# Mutational analysis of a nanobody designed against a thioesterase

The target was a thioesterase.

Target sequence: MPNLLEGYPIVTEIPVAWGEMDALNHVNNVVYFRYFETARLDYFAGIGLMEEMQATQTGPVLSETSSRYRRPVTYPDKLLVGSRISELTGDSFVMEYKIVSQQQGAVTTSGTAKVVMFNFKQQKRASLSPSLVEKMVSMQPELAEFAVTTD

Starting nanobody (numbered sequentially, not by an antibody scheme): QVQLVESGGGMVQPGGSLRLSCAASGFTFSNSIMAWVRRAPGKGPEWVSTINSDGSRTYYADSVKGRFTISRDNAKNTLYLQMNSLKPEDTALYYCARLSPYISPSGKLTFDYWGQGTQVTVSS

Computed backbone of the complex, before any changes:
């Protein structure tokens, strides 16, 4: 079996609920953003972001999100949702998602999220902490390429 | 006083092998993400490979995948690069670098310490 989620360090398994289908008998397009959210939270748990947010009142806020649909998903199914960081700056990062349907044995969906760090007490953007950056690059050593390829 | 000292470079024929070492001191090596970066004559720096602090995750530039292996020995504070099937285009000055735990003022990852480099020359 090809590894359809190669390069995705965090994989989240999500069972499709029957009630997620719309009148066209497929999972409704807006539901996929909830699948991305679940996967994003698993990634955040893997890098300790939620603990840092509680300690510092600084946490992630979405600024943009997107989805591209290749194949419809139907009940019953189990989805494998891969998540990874594809871009990293001082106060933001971009996440990429890939959904594999276990029933179809194929990629059905891809998506992105732009995430900005925000201090909720001060109501302003905040920098990624050194601890968080270290955990992101430990999870994804390929992110270190950005340390060389930028002028 | 952070120091990174590379060794193991030299001249080798195409298809040959070399093993580079980088001796680290002045910081907690086992807590640091380390990389190899190379600079060919007349070119800018090119990232080669990265290894996380416990060695459990590695990643390689496409140009060296399958030929190069990064590793570390945290008990000896040493980073390694095993280079097999060397090609003339691998000729470069090879640097050991420590990833900064801080993002630069411009919002980018940086390497905060570098060695002086060790020369690798691949020619017939």
């Amino acid at each position: 079996m090809p590894n359809l989620l190669e390069g995705y360090p965090i994989v989240t398994e999500i069972p499709v609920a029957w009630g997620e289908m719309d009148a066209l008998n497929h999972v409704n397009n807006v539901v996929y953003f909830r699948y991305f959210e679940t996967a994003r939270l698993d990634y955040f748990a893997g890098i300790g972001l939620m603990e840092e947010m509680q300690a510092t009142q600084t946490g992630p806020v979405l600024s943009e999100t997107s989805s591209r649909y290749r194949r419809p998903v139907t009940y019953p199914d189990k989805l494998l949702v891969g998540s990874r960081i594809s871009e990293l700056t001082g106060d933001s990062f971009v996440m990429e998602y890939k959904i594999v349907s276990q029933q179809q044995g194929a990629v059905t969906t891809s998506g992105t999220a732009k995430v900005v760090m925000f201090n909720f007490k001060q109501q302003k953007r905040a920098s990624l902490s050194p601890s968080l950056v270290e955990k992101m690059v430990s999870m994804q050593p390929e992110l270190a390429e950005f340390a060389v390829t930028t002028d | 006083q952070v120091q990174l000292v590379e060794s193991g470079g030299g001249m080798v024929q195409p298809g040959g092998s070399l093993r580079l070492s980088c001796a680290a001191s002045g910081f907690t090596f086992s807590n640091s993400i380390m990389a190899w970066v190379r600079r060919a004559p007349g070119k800018g720096p090119e990232w080669v490979s990265t290894i996380n602090s416990d060695g459990s995750r590695t990643y390689y530039a496409d140009s060296v995948k399958g030929r190069f292996t990064i590793s570390r020995d945290n008990a000896k504070n040493t980073l390694y690069l095993q280079m097999n099937s060397l090609k003339p285009e691998d000729t470069a000055l090879y640097y050991c670098a420590r990833l900064s735990p801080y993002i630069s003022p411009s919002g980018k990852l940086t390497f905060d310490y570098w060695g002086q480099g060790t020369q690798v020359t691949v020619s017939s």

All structures and mutational effects described here were predicted computationally, and none was measured.

## CDR3 and CDR2

The first mutant, G to Q at position 107 of the binder's CDR3, left predicted affinity about the same. The model could not place the nanobody reliably with either glycine or the longer, polar glutamine, and the starting design remained the running best.

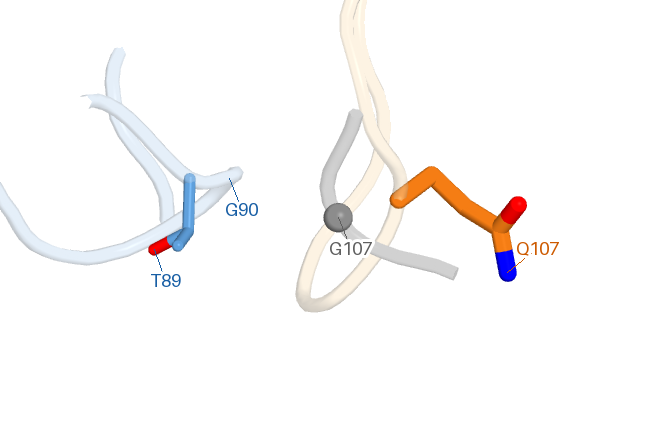
G to Q at position 107 with target T89 and G90, showing the old side chain in gray, the new one in orange and target residues in blue. Each close-up shows one of several predicted models, with close polar atoms joined by dashes; the description keeps to bonds found in a majority of the models.

Changing L to H at position 99, also in CDR3, had a negative predicted effect. A polar ring replaced an aliphatic side chain, but neither complex was defined well enough to identify a lost contact.

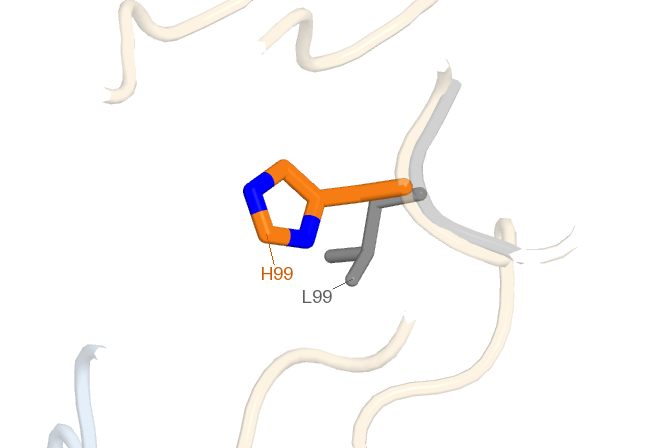
L to H at position 99, with the old binder laid onto the new pose.

The mutant with G to I at position 107 ranked lower than the running best. Isoleucine is hydrophobic and restricts the backbone far more than glycine, but the binding mode stayed uncertain, leaving the cause unresolved.

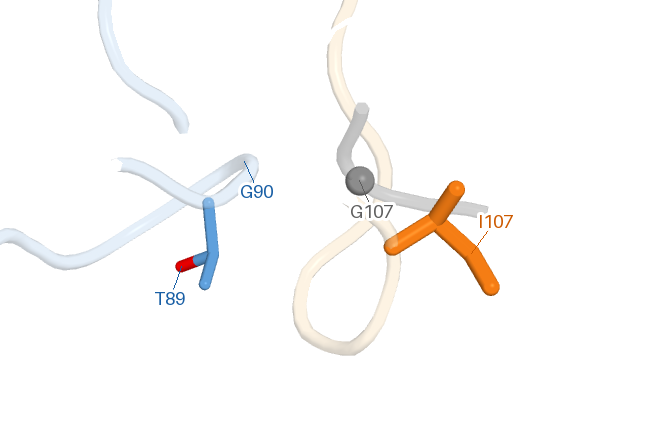
G to I at position 107, with target T89 and G90.

Predicted affinity decreased with Y to W at position 102. This enlarged a CDR3 aromatic residue and removed its hydroxyl without settling the nanobody on the target.

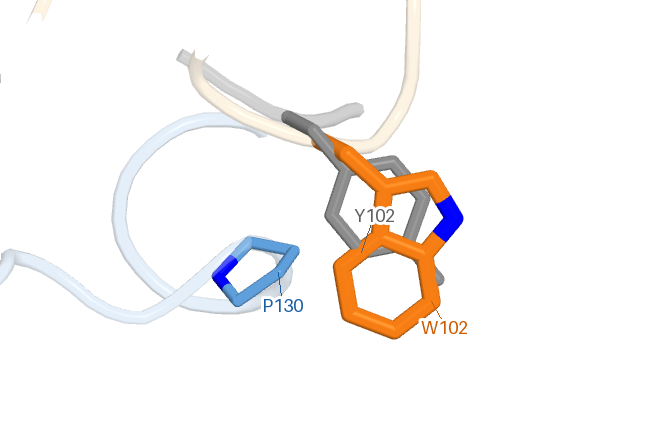
Y to W at position 102, with target P130.

A triple mutant combining Y to R at position 59 in CDR2 with I to Y at position 103 and F to W at position 111 in CDR3 was less likely to bind, by the model. It added a positive charge and aromatic bulk together, and with no dependable contacts the loss could not be assigned to any one mutation.

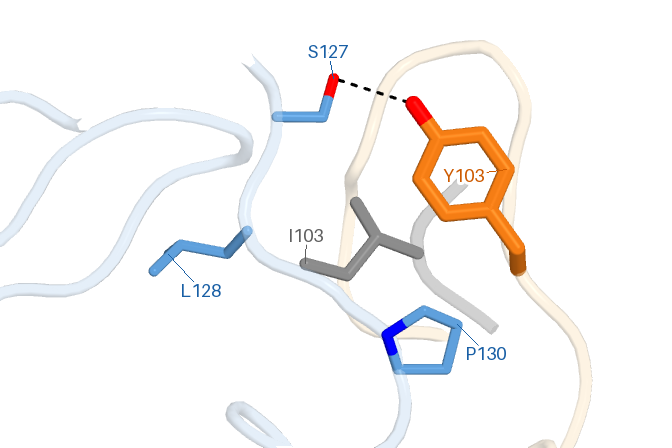
I to Y at position 103 with target S127, L128 and P130, the old binder laid onto the new pose.

With L to I at position 99, predicted affinity fell. The placement was again uncertain, although the losses with both histidine and isoleucine suggested that leucine's shape mattered as well as its hydrophobicity.

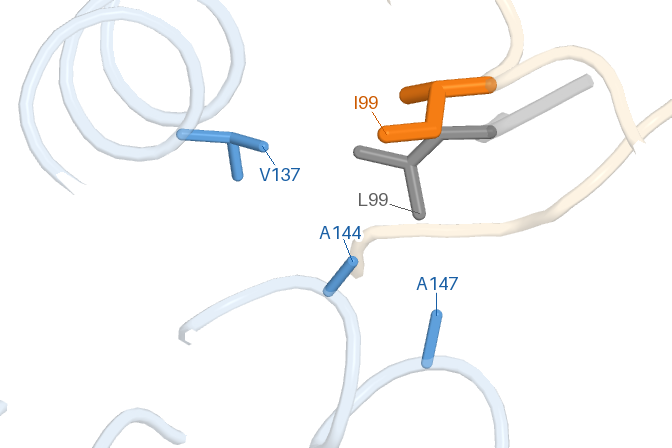
L to I at position 99, with target V137, A144 and A147.

## The base of CDR2 and the flanks of CDR3

The mutant with T to M at position 50, at the start of CDR2, ranked lower. A long, flexible side chain replaced a short, hydroxyl-bearing one, and no reliable interface emerged to explain the result.

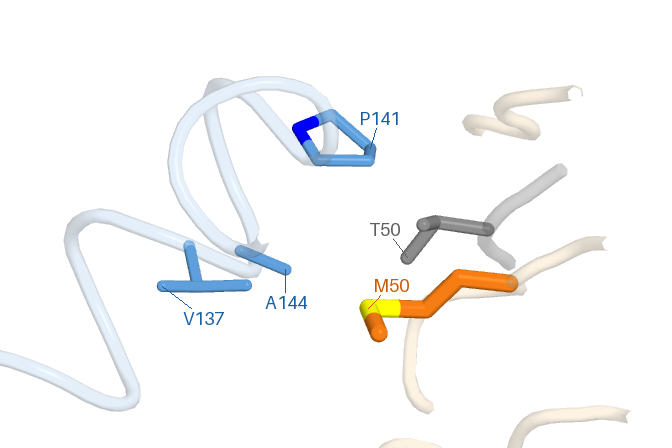
T to M at position 50, with target V137, P141 and A144.

The predicted effect of L to M at position 109 in CDR3 was negative. Methionine kept the position hydrophobic but lacked leucine's branching, and the complex remained poorly defined. The starting design was still the running best.

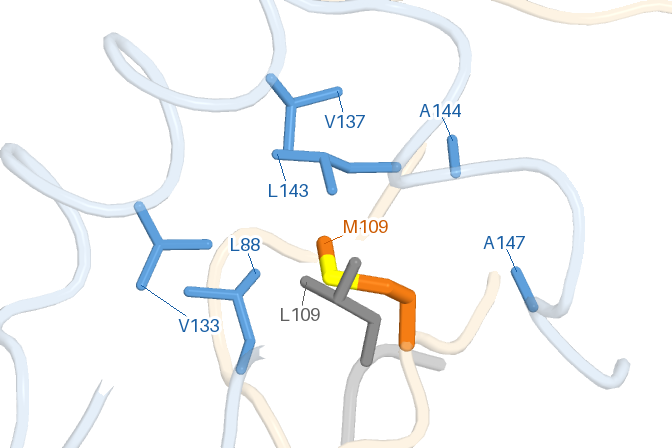
L to M at position 109, with target residues including L88, V133, A144 and A147.

Predicted affinity increased with T to Y at position 110 in CDR3, and this mutant became the running best. The nanobody now adopted a defined position, in which Y110 only grazed target A147. So light a contact hardly explained the gain, and the tyrosine may instead have favored a loop conformation suited to the target.

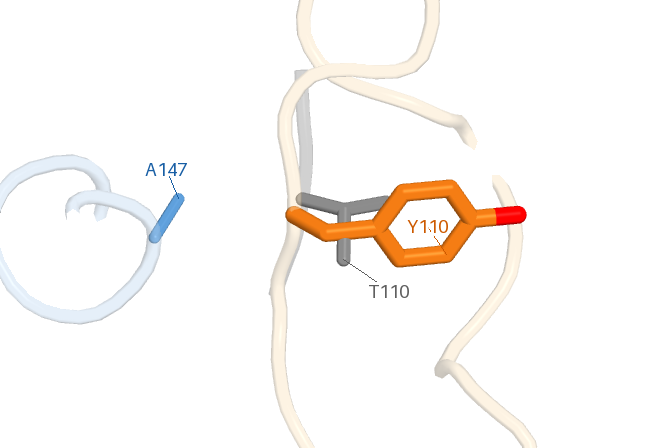
T to Y at position 110, with target A147.

Adding P to V at position 101 made the design more likely to bind, by the model, and the mutation was carried forward. The CDR3 proline had made only glancing contact with target P130 and V133, whereas valine rested against P130 and E134 of the same helix. A small branched side chain on a less constrained backbone probably fitted better against the proline ring and the aliphatic part of the glutamate.

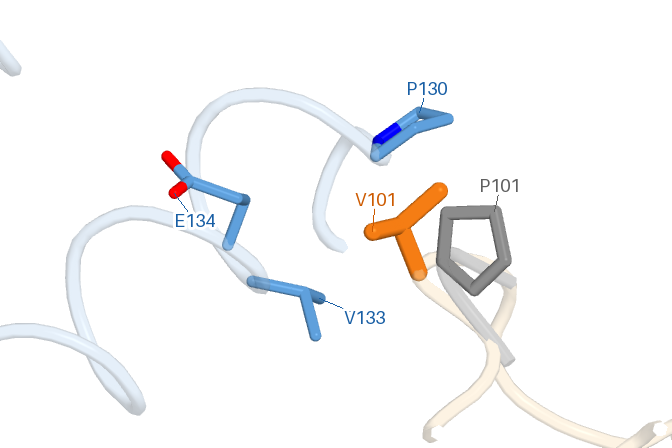
P to V at position 101, with target P130, V133 and E134.

## The loops around the target helix

Predicted affinity fell sharply for a mutant combining I to R at position 33, N to H at position 52 and R to F at position 57. In the running best, I33 of CDR1 lay against target E134, V137 and S138. In CDR2, N52 contacted target S138 and hydrogen-bonded to its backbone, while R57 lay along target M139 and P141. The mutant lost its defined binding mode, plausibly because it altered a hydrophobic contact, a hydrogen bond and a long charged side chain at once.

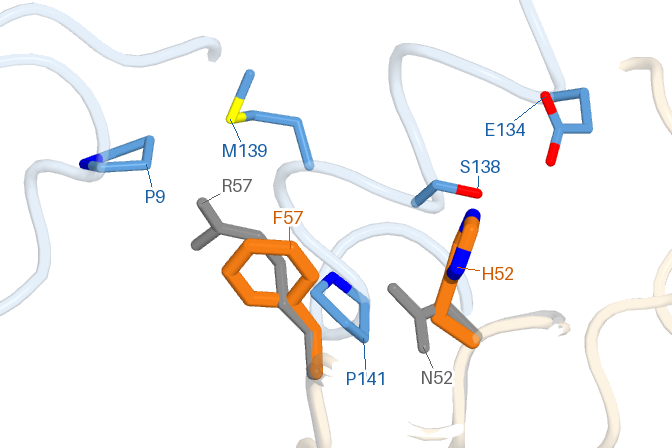
R to F at position 57 and N to H at position 52 with target P9, E134, S138, M139 and P141, the mutant laid onto the earlier design's pose.

The mutation D to H at position 112 in CDR3 had a strongly negative predicted effect. D112 had no persistent contact with the target, yet with histidine the model could no longer place the nanobody reliably. Direct contacts did not account for this.

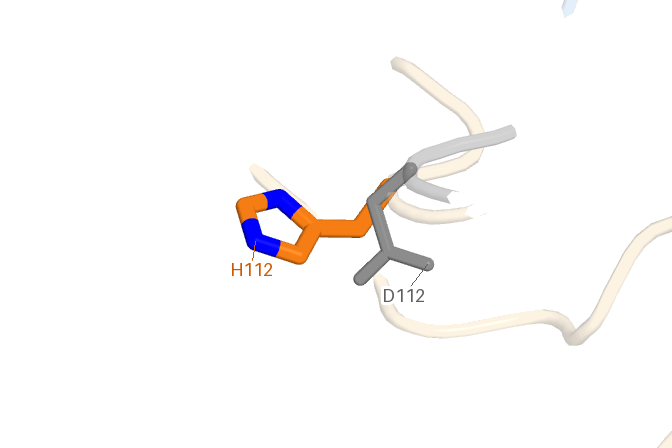
D to H at position 112.

The mutant with only N to Q at position 52 ranked far lower than the running best. Asparagine had hydrogen-bonded to the backbone of target S138, and with glutamine the whole placement became uncertain. Both carry an amide, so the extra methylene probably spoiled the geometry of a bond to a backbone with little freedom to adjust.

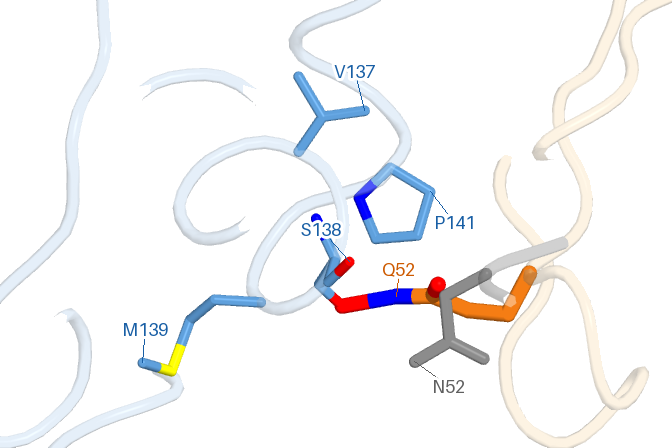
N to Q at position 52, with target V137, S138, M139 and P141.

With S to D at position 100 in CDR3, the design was much less likely to bind, by the model. Serine had only brushed target V133, and the aspartate mutant had no well-defined complex. A charge near that hydrophobic residue may have been unfavorable in this version of the loop, although the marginal contact offered little evidence.

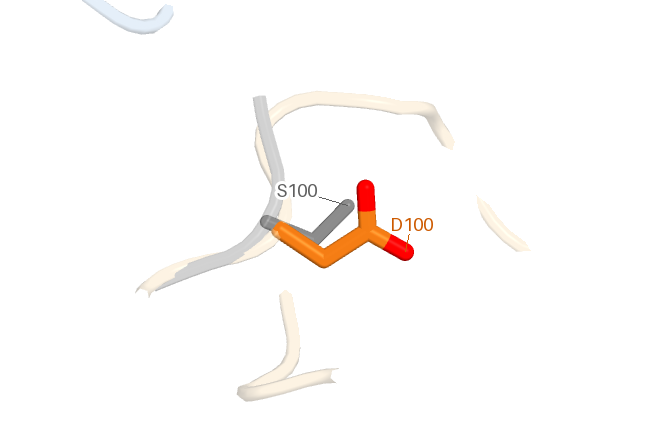
S to D at position 100.

Predicted affinity decreased with I to V at position 33. Isoleucine had spanned target E134, V137 and S138, whereas valine, one carbon smaller, reached only V137. The position appeared to need enough length to bridge adjacent turns of the helix. The running best still carried only Y110 and V101 as changes from the start.

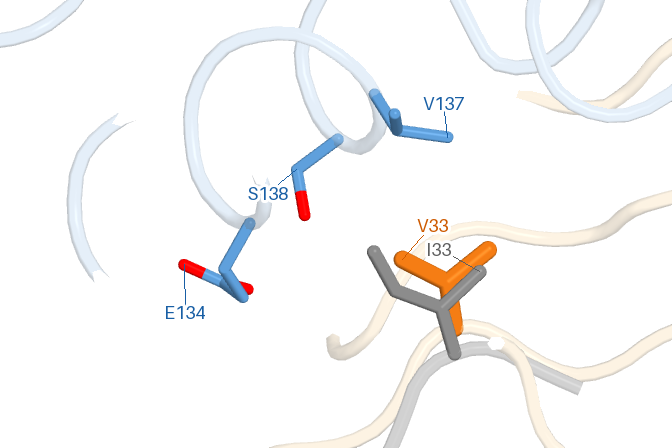
I to V at position 33, with target E134, V137 and S138.

## The CDR2 turn and the length of CDR3

A mutant combining S to P at position 53, S to D at position 100 and G to L at position 107 ranked higher and became the running best. Binder S53 had skimmed target E134, while P53 sat against S138. D100 made no lasting target contact, giving up serine's faint one with V133. G107 had formed a main-chain hydrogen bond with target G90, and L107 instead nestled against target L88, T89 and V133, a largely nonpolar patch suited to leucine.

Contacts also shifted elsewhere. Framework residues V37 and P45 met target T149, and binder R39 formed a salt bridge with target D151. Binder P45 and W47 left target V148, and binder T50 left target A144. No single mutation could be credited. D100 had been strongly unfavorable alone, so its partners either outweighed its cost or changed its surroundings. Likewise, isoleucine at position 107 had ranked lower in the starting design, so hydrophobicity there was not sufficient in itself.

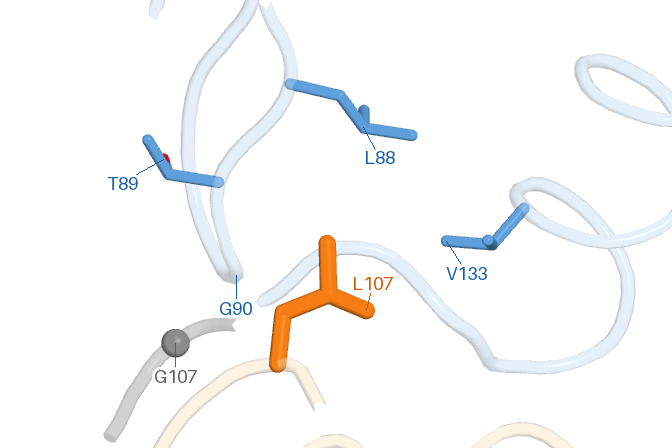
G to L at position 107, with target L88, T89, G90 and V133.

When D to H at position 112 was introduced into this design, predicted affinity rose, and the mutation was kept. Aspartate had by now come into light contact with target T150, and histidine pressed more fully against it. The adjacent binder residue Y113 gained a contact with target T149 and a main-chain hydrogen bond with T150. In exchange, the binder lost the salt bridge from R39 to target D151, the hydrogen bond from R57 to the backbone of target M139, and the contact of F111 with target T149.

The same mutation had earlier ranked far lower, when position 112 had no stable partner. Histidine probably helped only once the target's terminal strand lay within reach, where removing a negative charge near target D151 may also have been favorable.

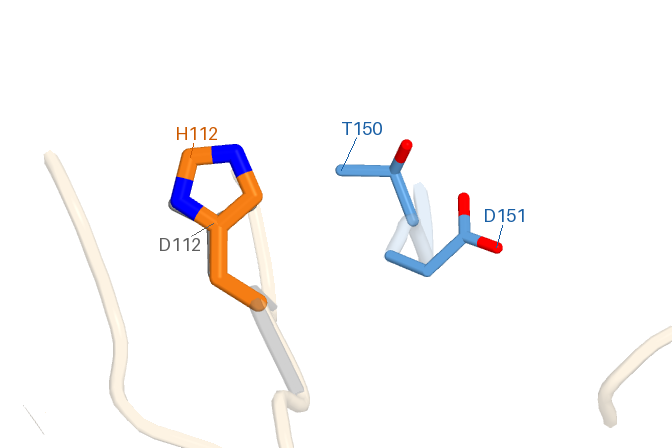
D to H at position 112, with target T150 and D151.

## The interface as a whole

This last mutant was the best design overall and ranked far higher than the start, with a confidently predicted interface. It carried six substituted residues: P53, D100, V101, L107, Y110 and H112.

Final sequence: QVQLVESGGGMVQPGGSLRLSCAASGFTFSNSIMAWVRRAPGKGPEWVSTINPDGSRTYYADSVKGRFTISRDNAKNTLYLQMNSLKPEDTALYYCARLDVYISPSLKLYFHYWGQGTQVTVSS

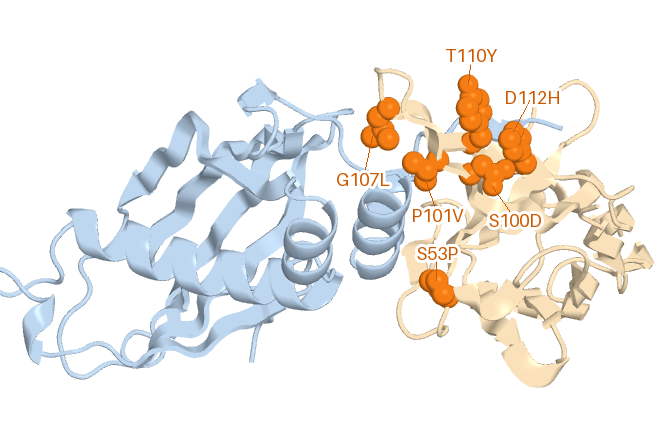
The final complex, with the target in pale blue, the binder in pale orange and side chains that differ from the start as orange spheres.

The predictions favored a binder that covered the target's helical surface with nonpolar side chains. Binder I33, L99 and V101 together covered target P130, V133, E134 and V137, while I103 met target residues 128 to 130 and L107 reached the patch at L88. In CDR2, the favored arrangement was a short amide, N52, bonded to the backbone of target S138, with P53 alongside. The long R57 lay across target P9, M139 and P141, and Y59 offered a ring to target P141 and E142 and a hydrogen bond to E145.

The predictions also favored pairing CDR3 with the target's terminal strand. Binder L109, F111 and Y113 made main-chain hydrogen bonds along target V148 to T150, with the hydrophobic L109 and F111 covering target A144 and A147. Ring-bearing residues at positions 110 and 112 lay against the strand, and framework V37 and P45 supported target T149.

The model disfavored shortening I33, lengthening N52, or replacing I33, N52 and R57 together. In the starting design it also disfavored the substitutions tried at T50, L99, Y102 and L109. D100 and H112 were each strongly unfavorable when added alone to an earlier design, so the predictions supported them only in the company of the other retained mutations.